Mutations in a nanobody against a bacterial addiction module antitoxin

The target was a bacterial addiction module antitoxin: MLPIIWRDSARADLAEIIRYIADEALQAARQLKNYLESAVLPLAEHPYLYRSGRVPGTRELVAHPNYVLVYRVAAECIEVVSVLHSRQEYP

The starting nanobody, numbered sequentially like the target, was: QVQLQESGGGLVQAGGSLRLSCAASGFTIPILLMGWYRQAPGKEREFVAAINGYGFTFYADSVKGRFTISRDNAKNTVYLQMNSLKPEDTAVYYCAAITVRGSSSSTYWGQGTQVTVSS

Folding the sequences together gives this model.
Amino acid sequence: MLPIIWRDSARADLAEIIRYIADEALQAARQLKNYLESAVLPLAEHPYLYRSGRVPGTRELVAHPNYVLVYRVAAECIEVVSVLHSRQEYP
Amino acid sequence: QVQLQESGGGLVQAGGSLRLSCAASGFTIPILLMGWYRQAPGKEREFVAAINGYGFTFYADSVKGRFTISRDNAKNTVYLQMNSLKPEDTAVYYCAAITVRGSSSSTYWGQGTQVTVSS
């Protein structure tokens, strides 16, 4: 099982999204936070479950209607790199 | 007790189709993902397809375009429609259900159903 590590930028992305929603709907914000944090946990056993990302060497967890998590499978960990709104342009 | 029951395996000619089913019961927390892995003799178990509670589907490259996963949310049952079958698809197909509790996930496995594709 590979440990799951959140890059500081990904933690910041998540916090910004959750803060924005919490201004209007605290319970919905809590539920979304829990869901997105839960959605990465299977990657410890299933690192290649989700598709290749737009940036070489990354993969995309497209598992929510409005949010995408970008991650890497590294030799010793799963690294969550960013959390994006589904319509957000990247890289 | 948690149970995953697969059905629908069998023998089929190349180019043919099969539909696998997996019914989940006994789960006391929501299932995050349900899906299928397969294992051919002498090979490691490999990912085939999965579906989540929002209906998003995920496929291994080797089956994309030929296999379709779907879910009956009311029955906690997933289906794998396998079209254009090839001898390389011969394997035991295992249903998997993934749950999350706290900060960890658990994978539950069915007993497997044999799919044999003859040329």

All structures and binding effects described here were computed, and none were measured.

The first trial combined Ile98→Leu and Gly102→Val in the binder's CDR3. Under these mutations, predicted binding was far worse. Ile98 had rested against target Pro42 and His46, while Gly102 only grazed target Leu41. The variant could not be placed reliably on the target. Leucine's different branching may have spoiled the fit, or valine may have restricted a loop that needed glycine's flexibility. The starting design remained the current lead.

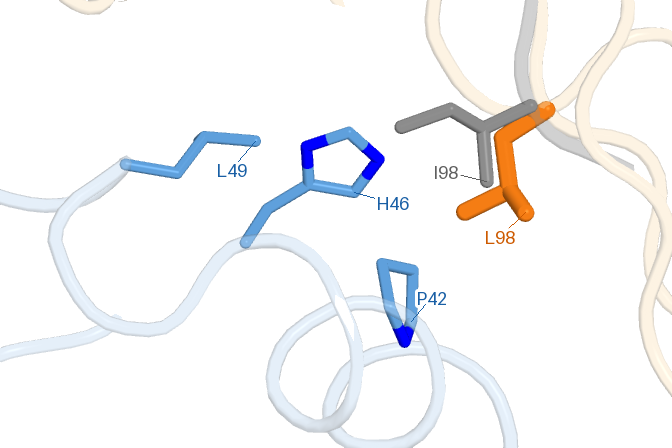
Ile98→Leu is overlaid on the earlier pose, with the old side chain gray, the new one orange, and target Pro42, His46 and Leu49 blue. Here and below, any dashes link polar atoms that lie close in one sampled model; some don't hold up in repeat predictions, and the text doesn't count them.

Introduced into CDR3, Ser106→Asn and Thr107→Lys severely compromised predicted affinity. Ser106 had no stable partner, but Thr107 had hydrogen-bonded to target Glu45 and His46. No dependable complex emerged. Although lysine can pair with glutamate, it was perhaps too long to replace a hydroxyl held close to the backbone.

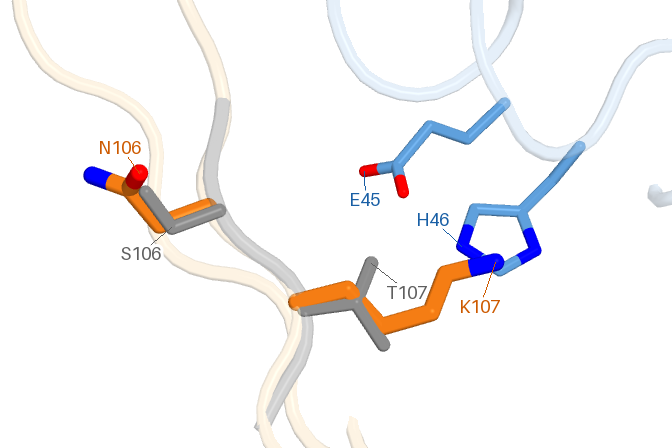
Thr107→Lys and Ser106→Asn are superimposed on the earlier pose near target Glu45 and His46.

With Thr107→Asn alone, the nanobody was predicted to bind far less tightly. Its position on the target became uncertain, even though asparagine can both donate and accept hydrogen bonds. This suggested that target Glu45 and His46 needed threonine's particular geometry as well as its polarity.

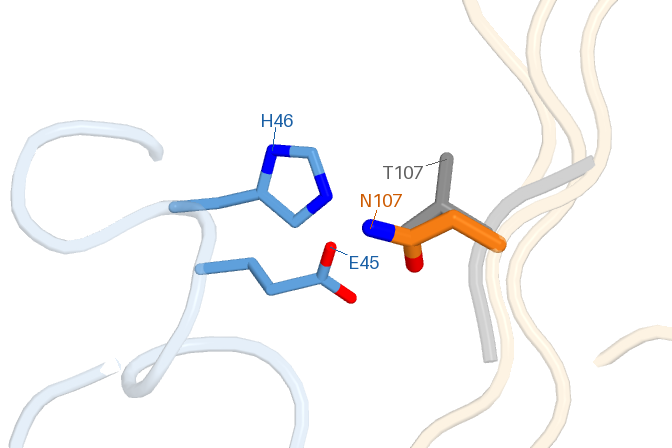
Thr107→Asn is laid onto the earlier pose beside target Glu45 and His46.

Modelled binding after Ser105→Tyr, also in CDR3, was much weaker. The serine had hydrogen-bonded to the backbone of target Leu41 and nestled against Leu41 and Pro42. The variant gave no trustworthy structure, but such a close approach to the target probably left little room for a ring.

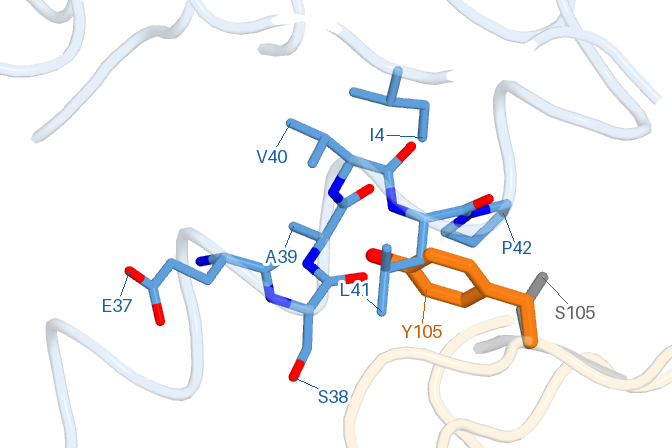
Ser105→Tyr is overlaid on the earlier pose near target Ser38, Leu41 and Pro42.

The next trial paired Phe56→Ser in CDR2 with Gly102→Trp in CDR3, and it underperformed the current lead in predicted binding. Phe56 had covered target Val62, Ala63, His64 and Pro65. The new contacts could not be assigned. Serine may have left that patch uncovered, or tryptophan may have crowded the loop near target Leu41.

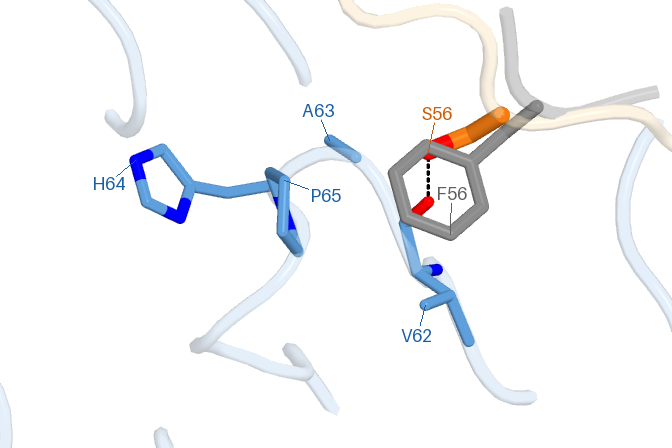
Phe56→Ser is shown with target Val62, Ala63, His64 and Pro65.

Under Ser106→Asn alone, predicted binding was essentially unaffected, and the mutation was not kept. Neither side chain made lasting contact with the target. This tolerance pointed to Thr107→Lys as the likelier cause of the loss in the second trial.

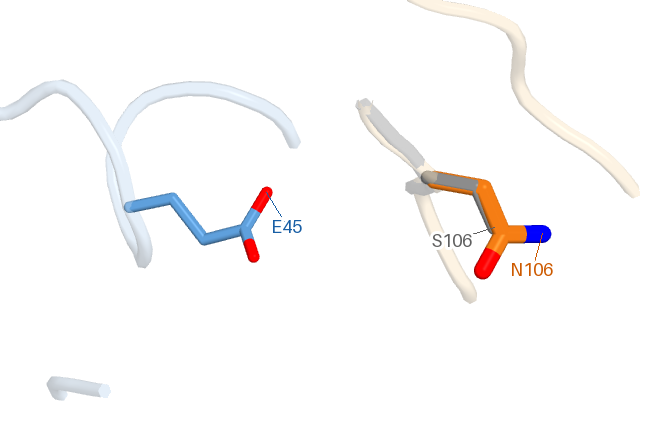
Ser106→Asn is shown with target Glu45.

Introduced into CDR2, Asn52→Met and Tyr54→Asn sharply reduced computed affinity. Asn52 had hydrogen-bonded to the backbone of target Ala63, and Tyr54 had leaned on target Tyr35, His64 and Pro65. No reliable binding arrangement was found. Methionine lacks the amide for that bond and asparagine lacks a broad ring, so either mutation could have been responsible.

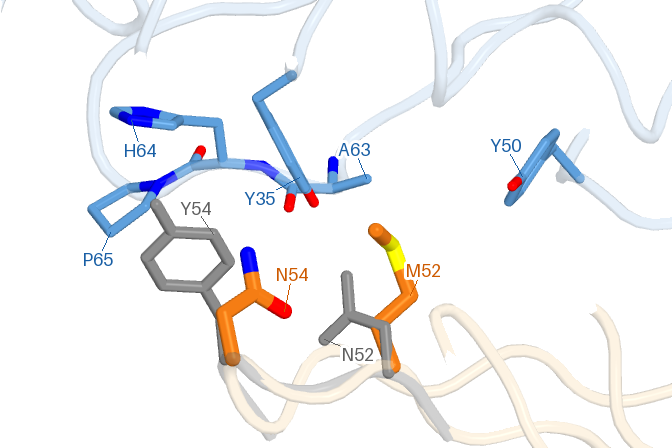
Tyr54→Asn and Asn52→Met are superimposed on the earlier pose near target Tyr35, Ala63, His64 and Pro65.

With Phe56→Ile, the nanobody was predicted to bind more tightly, and this variant became the current lead. Isoleucine kept the contacts with target Val62, His64 and Pro65 while giving up Ala63. Elsewhere, binder Leu33 came to rest against target Leu49. A compact, branched hydrophobic side chain seemed to fit this patch better than a flat ring.

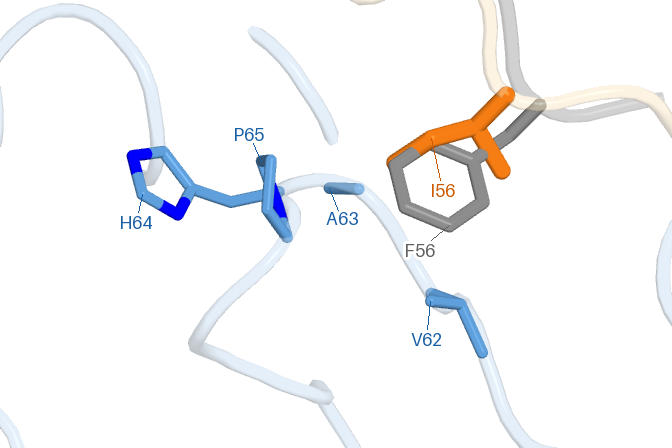
Phe56→Ile is shown against target Val62, Ala63, His64 and Pro65.

Predicted binding after Ile56→Trp and Val100→Asp was much weaker. Val100, in CDR3, had touched Ser38 and Leu41 on a target helix, and the variant had no well-defined placement. Aspartate would be costly to bury beside a leucine, while tryptophan may have been too large for the patch that isoleucine had occupied.

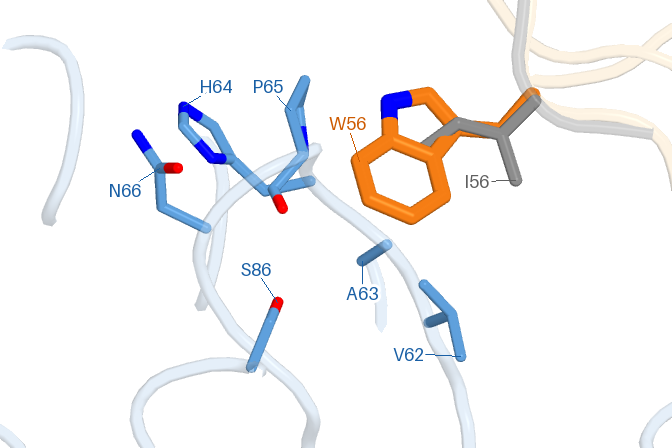
Ile56→Trp is laid onto the earlier pose near target Val62, His64, Pro65 and Asn66.

A variant carrying Tyr54→Val and Ile56→Met fell far below the current lead in computed affinity. Met56 reached target Val62, Ala63 and His64 but not Pro65, and Val54 kept none of tyrosine's contacts. Binder Asn52 also lost its hydrogen bond, and binder Leu33 left target Leu49. Valine was probably too short to span the gap, although methionine may have contributed to loosening CDR2.

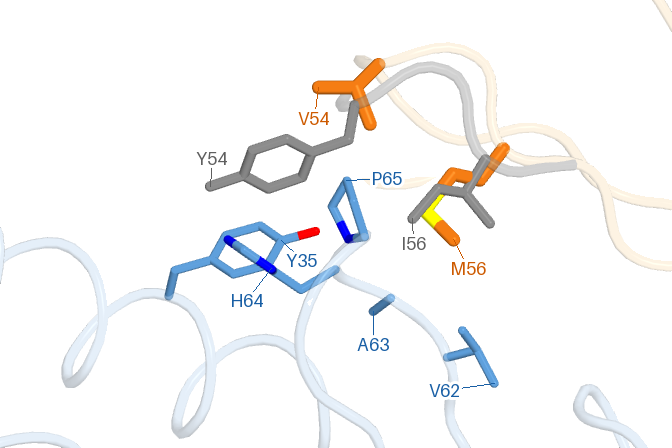
Ile56→Met and Tyr54→Val are shown with target Tyr35 and Val62 through Pro65.

Under Val100→Phe and Thr107→Ser, modelled binding was far worse. The complex was too uncertain to reveal new contacts. Phenylalanine may have overfilled the space beside target Ser38 and Leu41. Serine retained a hydroxyl for target Glu45 and His46, but lacked the methyl group that may have helped orient it.

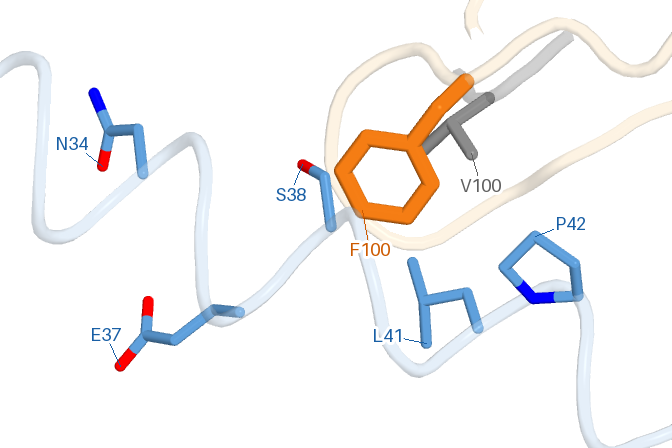
Val100→Phe is overlaid on the earlier pose near target Glu37, Ser38, Leu41 and Pro42.

Introduced together, Phe58→Ile in CDR2 and Ser103→Lys in CDR3 improved predicted affinity, and both joined Ile56 in the current lead. Phe58 had lain against target Tyr50 and Val62, whereas isoleucine met Leu49 and Tyr50 in a target loop. Binder Leu33 lost its contact with that leucine. Binder position 103 only brushed target Leu41 before and after, so repacking at 58 was a plausible explanation, but neither mutation was tested alone.

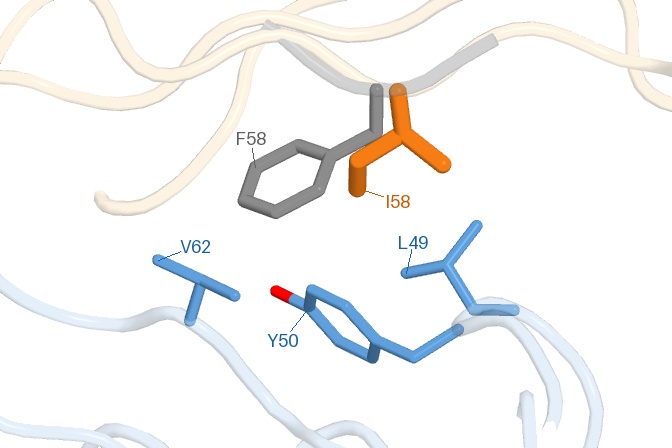
Phe58→Ile is shown with target Leu49, Tyr50 and Val62.

With Ile58→Asn and Ser106→Arg, the nanobody was expected to bind more tightly, and both mutations were carried forward. Asn58 still lay against target Leu49 and Tyr50, suggesting that this site did not require a hydrophobic side chain. Arg106 found no steady partner. Elsewhere, binder Leu33 regained target Leu49, and framework Trp109 settled against target His46. These contacts did not reveal which mutation helped.

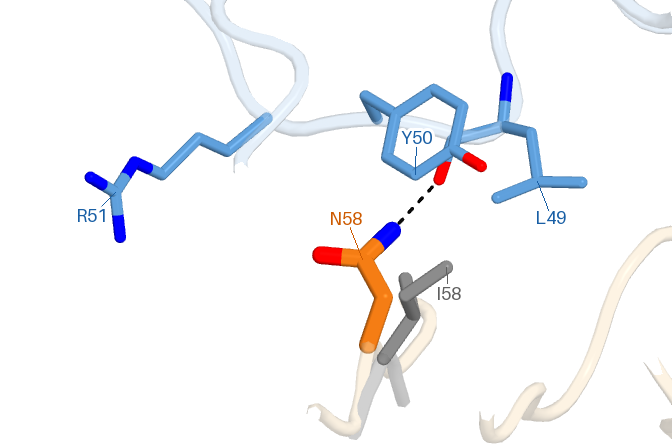
Ile58→Asn is shown with target Leu49, Tyr50 and Arg51.

Computed binding after Ile29→Leu in CDR1 and Ser105→Tyr in CDR3 was much weaker. Neither residue at 29 engaged the target consistently. Tyr105 touched target Met1, Leu41, Pro42 and Glu45 and hydrogen-bonded to that glutamate. However, serine's bond to the backbone of target Leu41 was gone, as was the contact between binder Val100 and that leucine. The added contacts apparently did not repay these losses, consistent with the earlier trial of tyrosine alone.

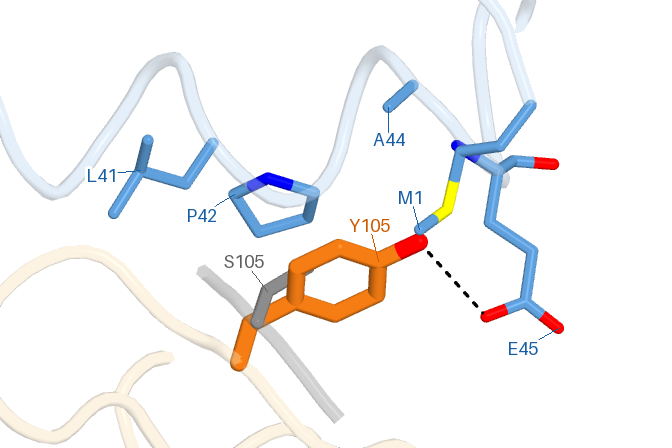
Ser105→Tyr is shown with target Met1, Leu41, Pro42, Ala44 and Glu45.

The combination of Tyr54→Met and Ser105→Trp greatly underperformed the current lead in predicted binding. Met54 preserved the contacts with target Tyr35, His64 and Pro65. Trp105 spread onto target Met1, Ala44 and Glu45, exchanging the backbone hydrogen bond for one to the glutamate, while binder Val100 shifted from target Leu41 to Pro42. The resemblance to Tyr105 implicated bulk at this position, though a cost from methionine could not be excluded.

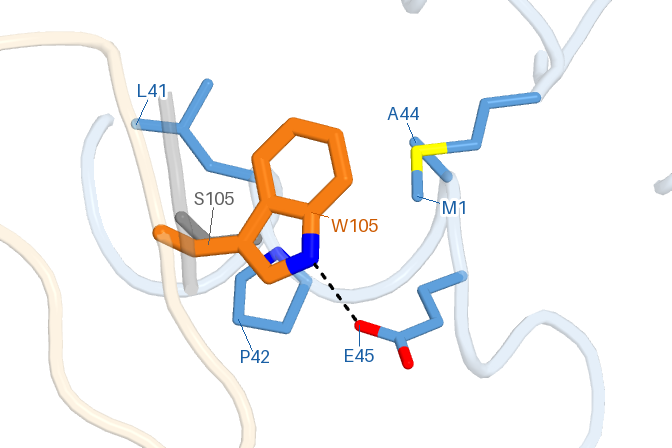
Ser105→Trp is shown with target Met1, Leu41, Pro42, Ala44 and Glu45.

Under Val100→Arg and Ser105→Lys, predicted binding was far worse. Both original side chains had sat against target Leu41, and no convincing complex was obtained with their replacements. Long, positively charged residues probably suited this close, largely nonpolar contact poorly.

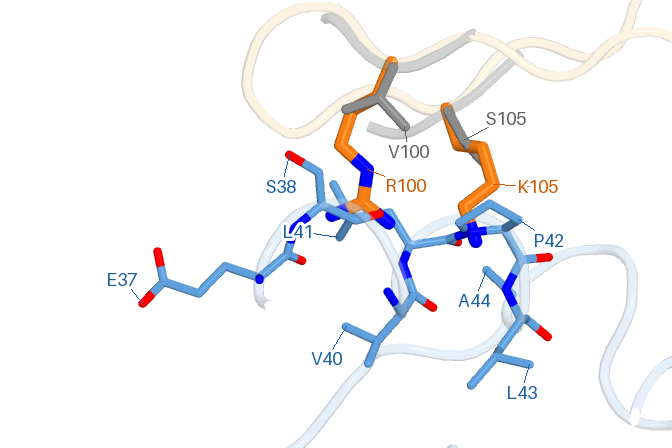
Val100→Arg and Ser105→Lys are superimposed on the earlier pose near target Glu37, Ser38, Leu41 and Pro42.

Introduced into CDR3, Ile98→Phe and Ser104→Thr roughly conserved predicted affinity and were not adopted. Phe98 met target Pro42 and His46 as isoleucine had, and Thr104, like serine, only skimmed target Leu41. Binder Leu33 lost target Leu49 without an evident penalty. Position 98 thus seemed able to hold a larger side chain.

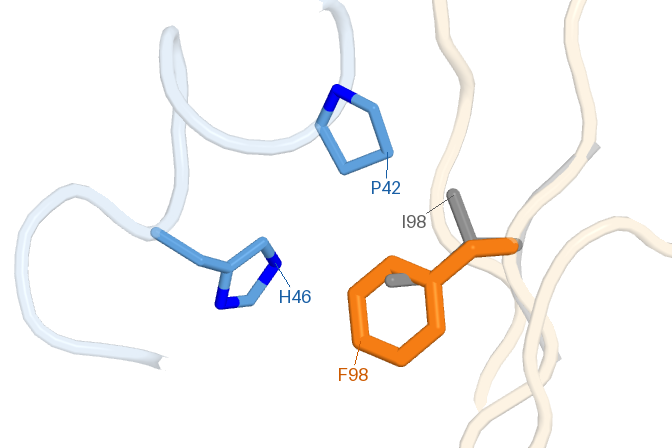
Ile98→Phe is shown with target Pro42 and His46.

The best design overall carried Phe56→Ile, Phe58→Asn, Ser103→Lys and Ser106→Arg. It had a confidently modelled interface and far better predicted binding than the start. Its sequence was: QVQLQESGGGLVQAGGSLRLSCAASGFTIPILLMGWYRQAPGKEREFVAAINGYGITNYADSVKGRFTISRDNAKNTVYLQMNSLKPEDTAVYYCAAITVRGKSSRTYWGQGTQVTVSS

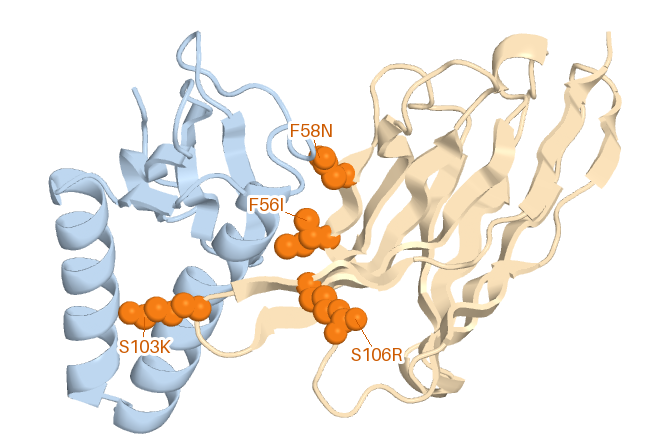
The whole final complex is shown with the target pale blue, the binder pale orange, and the side chains that differ from the start as orange spheres.

Along the target surface from Ser38 to His46, the predictions favored compact CDR3 side chains: valine at 100 for nonpolar packing, serine at 105 to reach the backbone of target Leu41, and threonine at 107 to hydrogen-bond with target Glu45 and His46. Every variant that altered one of these fared far worse, though only 105 and 107 were mutated alone. Binder Ile98, Tyr37 and Trp109 also surrounded target His46, while binder Leu32 covered target Tyr35 and Pro42. Phenylalanine was tolerated at 98, but the variant with leucine there fared poorly, possibly because of its accompanying mutation.

Against target Val62 through Pro65, the predictions favored a CDR2 with asparagine at 52 for a backbone hydrogen bond, tyrosine at 54 for broad packing, and isoleucine at 56 for a compact hydrophobic fit. Target Leu49, which binder Leu33 and Phe47 also touched, and its neighbor Tyr50 accepted a side chain smaller than phenylalanine at binder position 58, even a polar one. Positive charge was accommodated at binder positions 103 and 106, which made little or no contact. The predictions argued against bulk at 105 and against replacing Thr107. Less directly, paired mutations cautioned against charge or bulk at 100, short side chains at 54, and the loss of Gly102.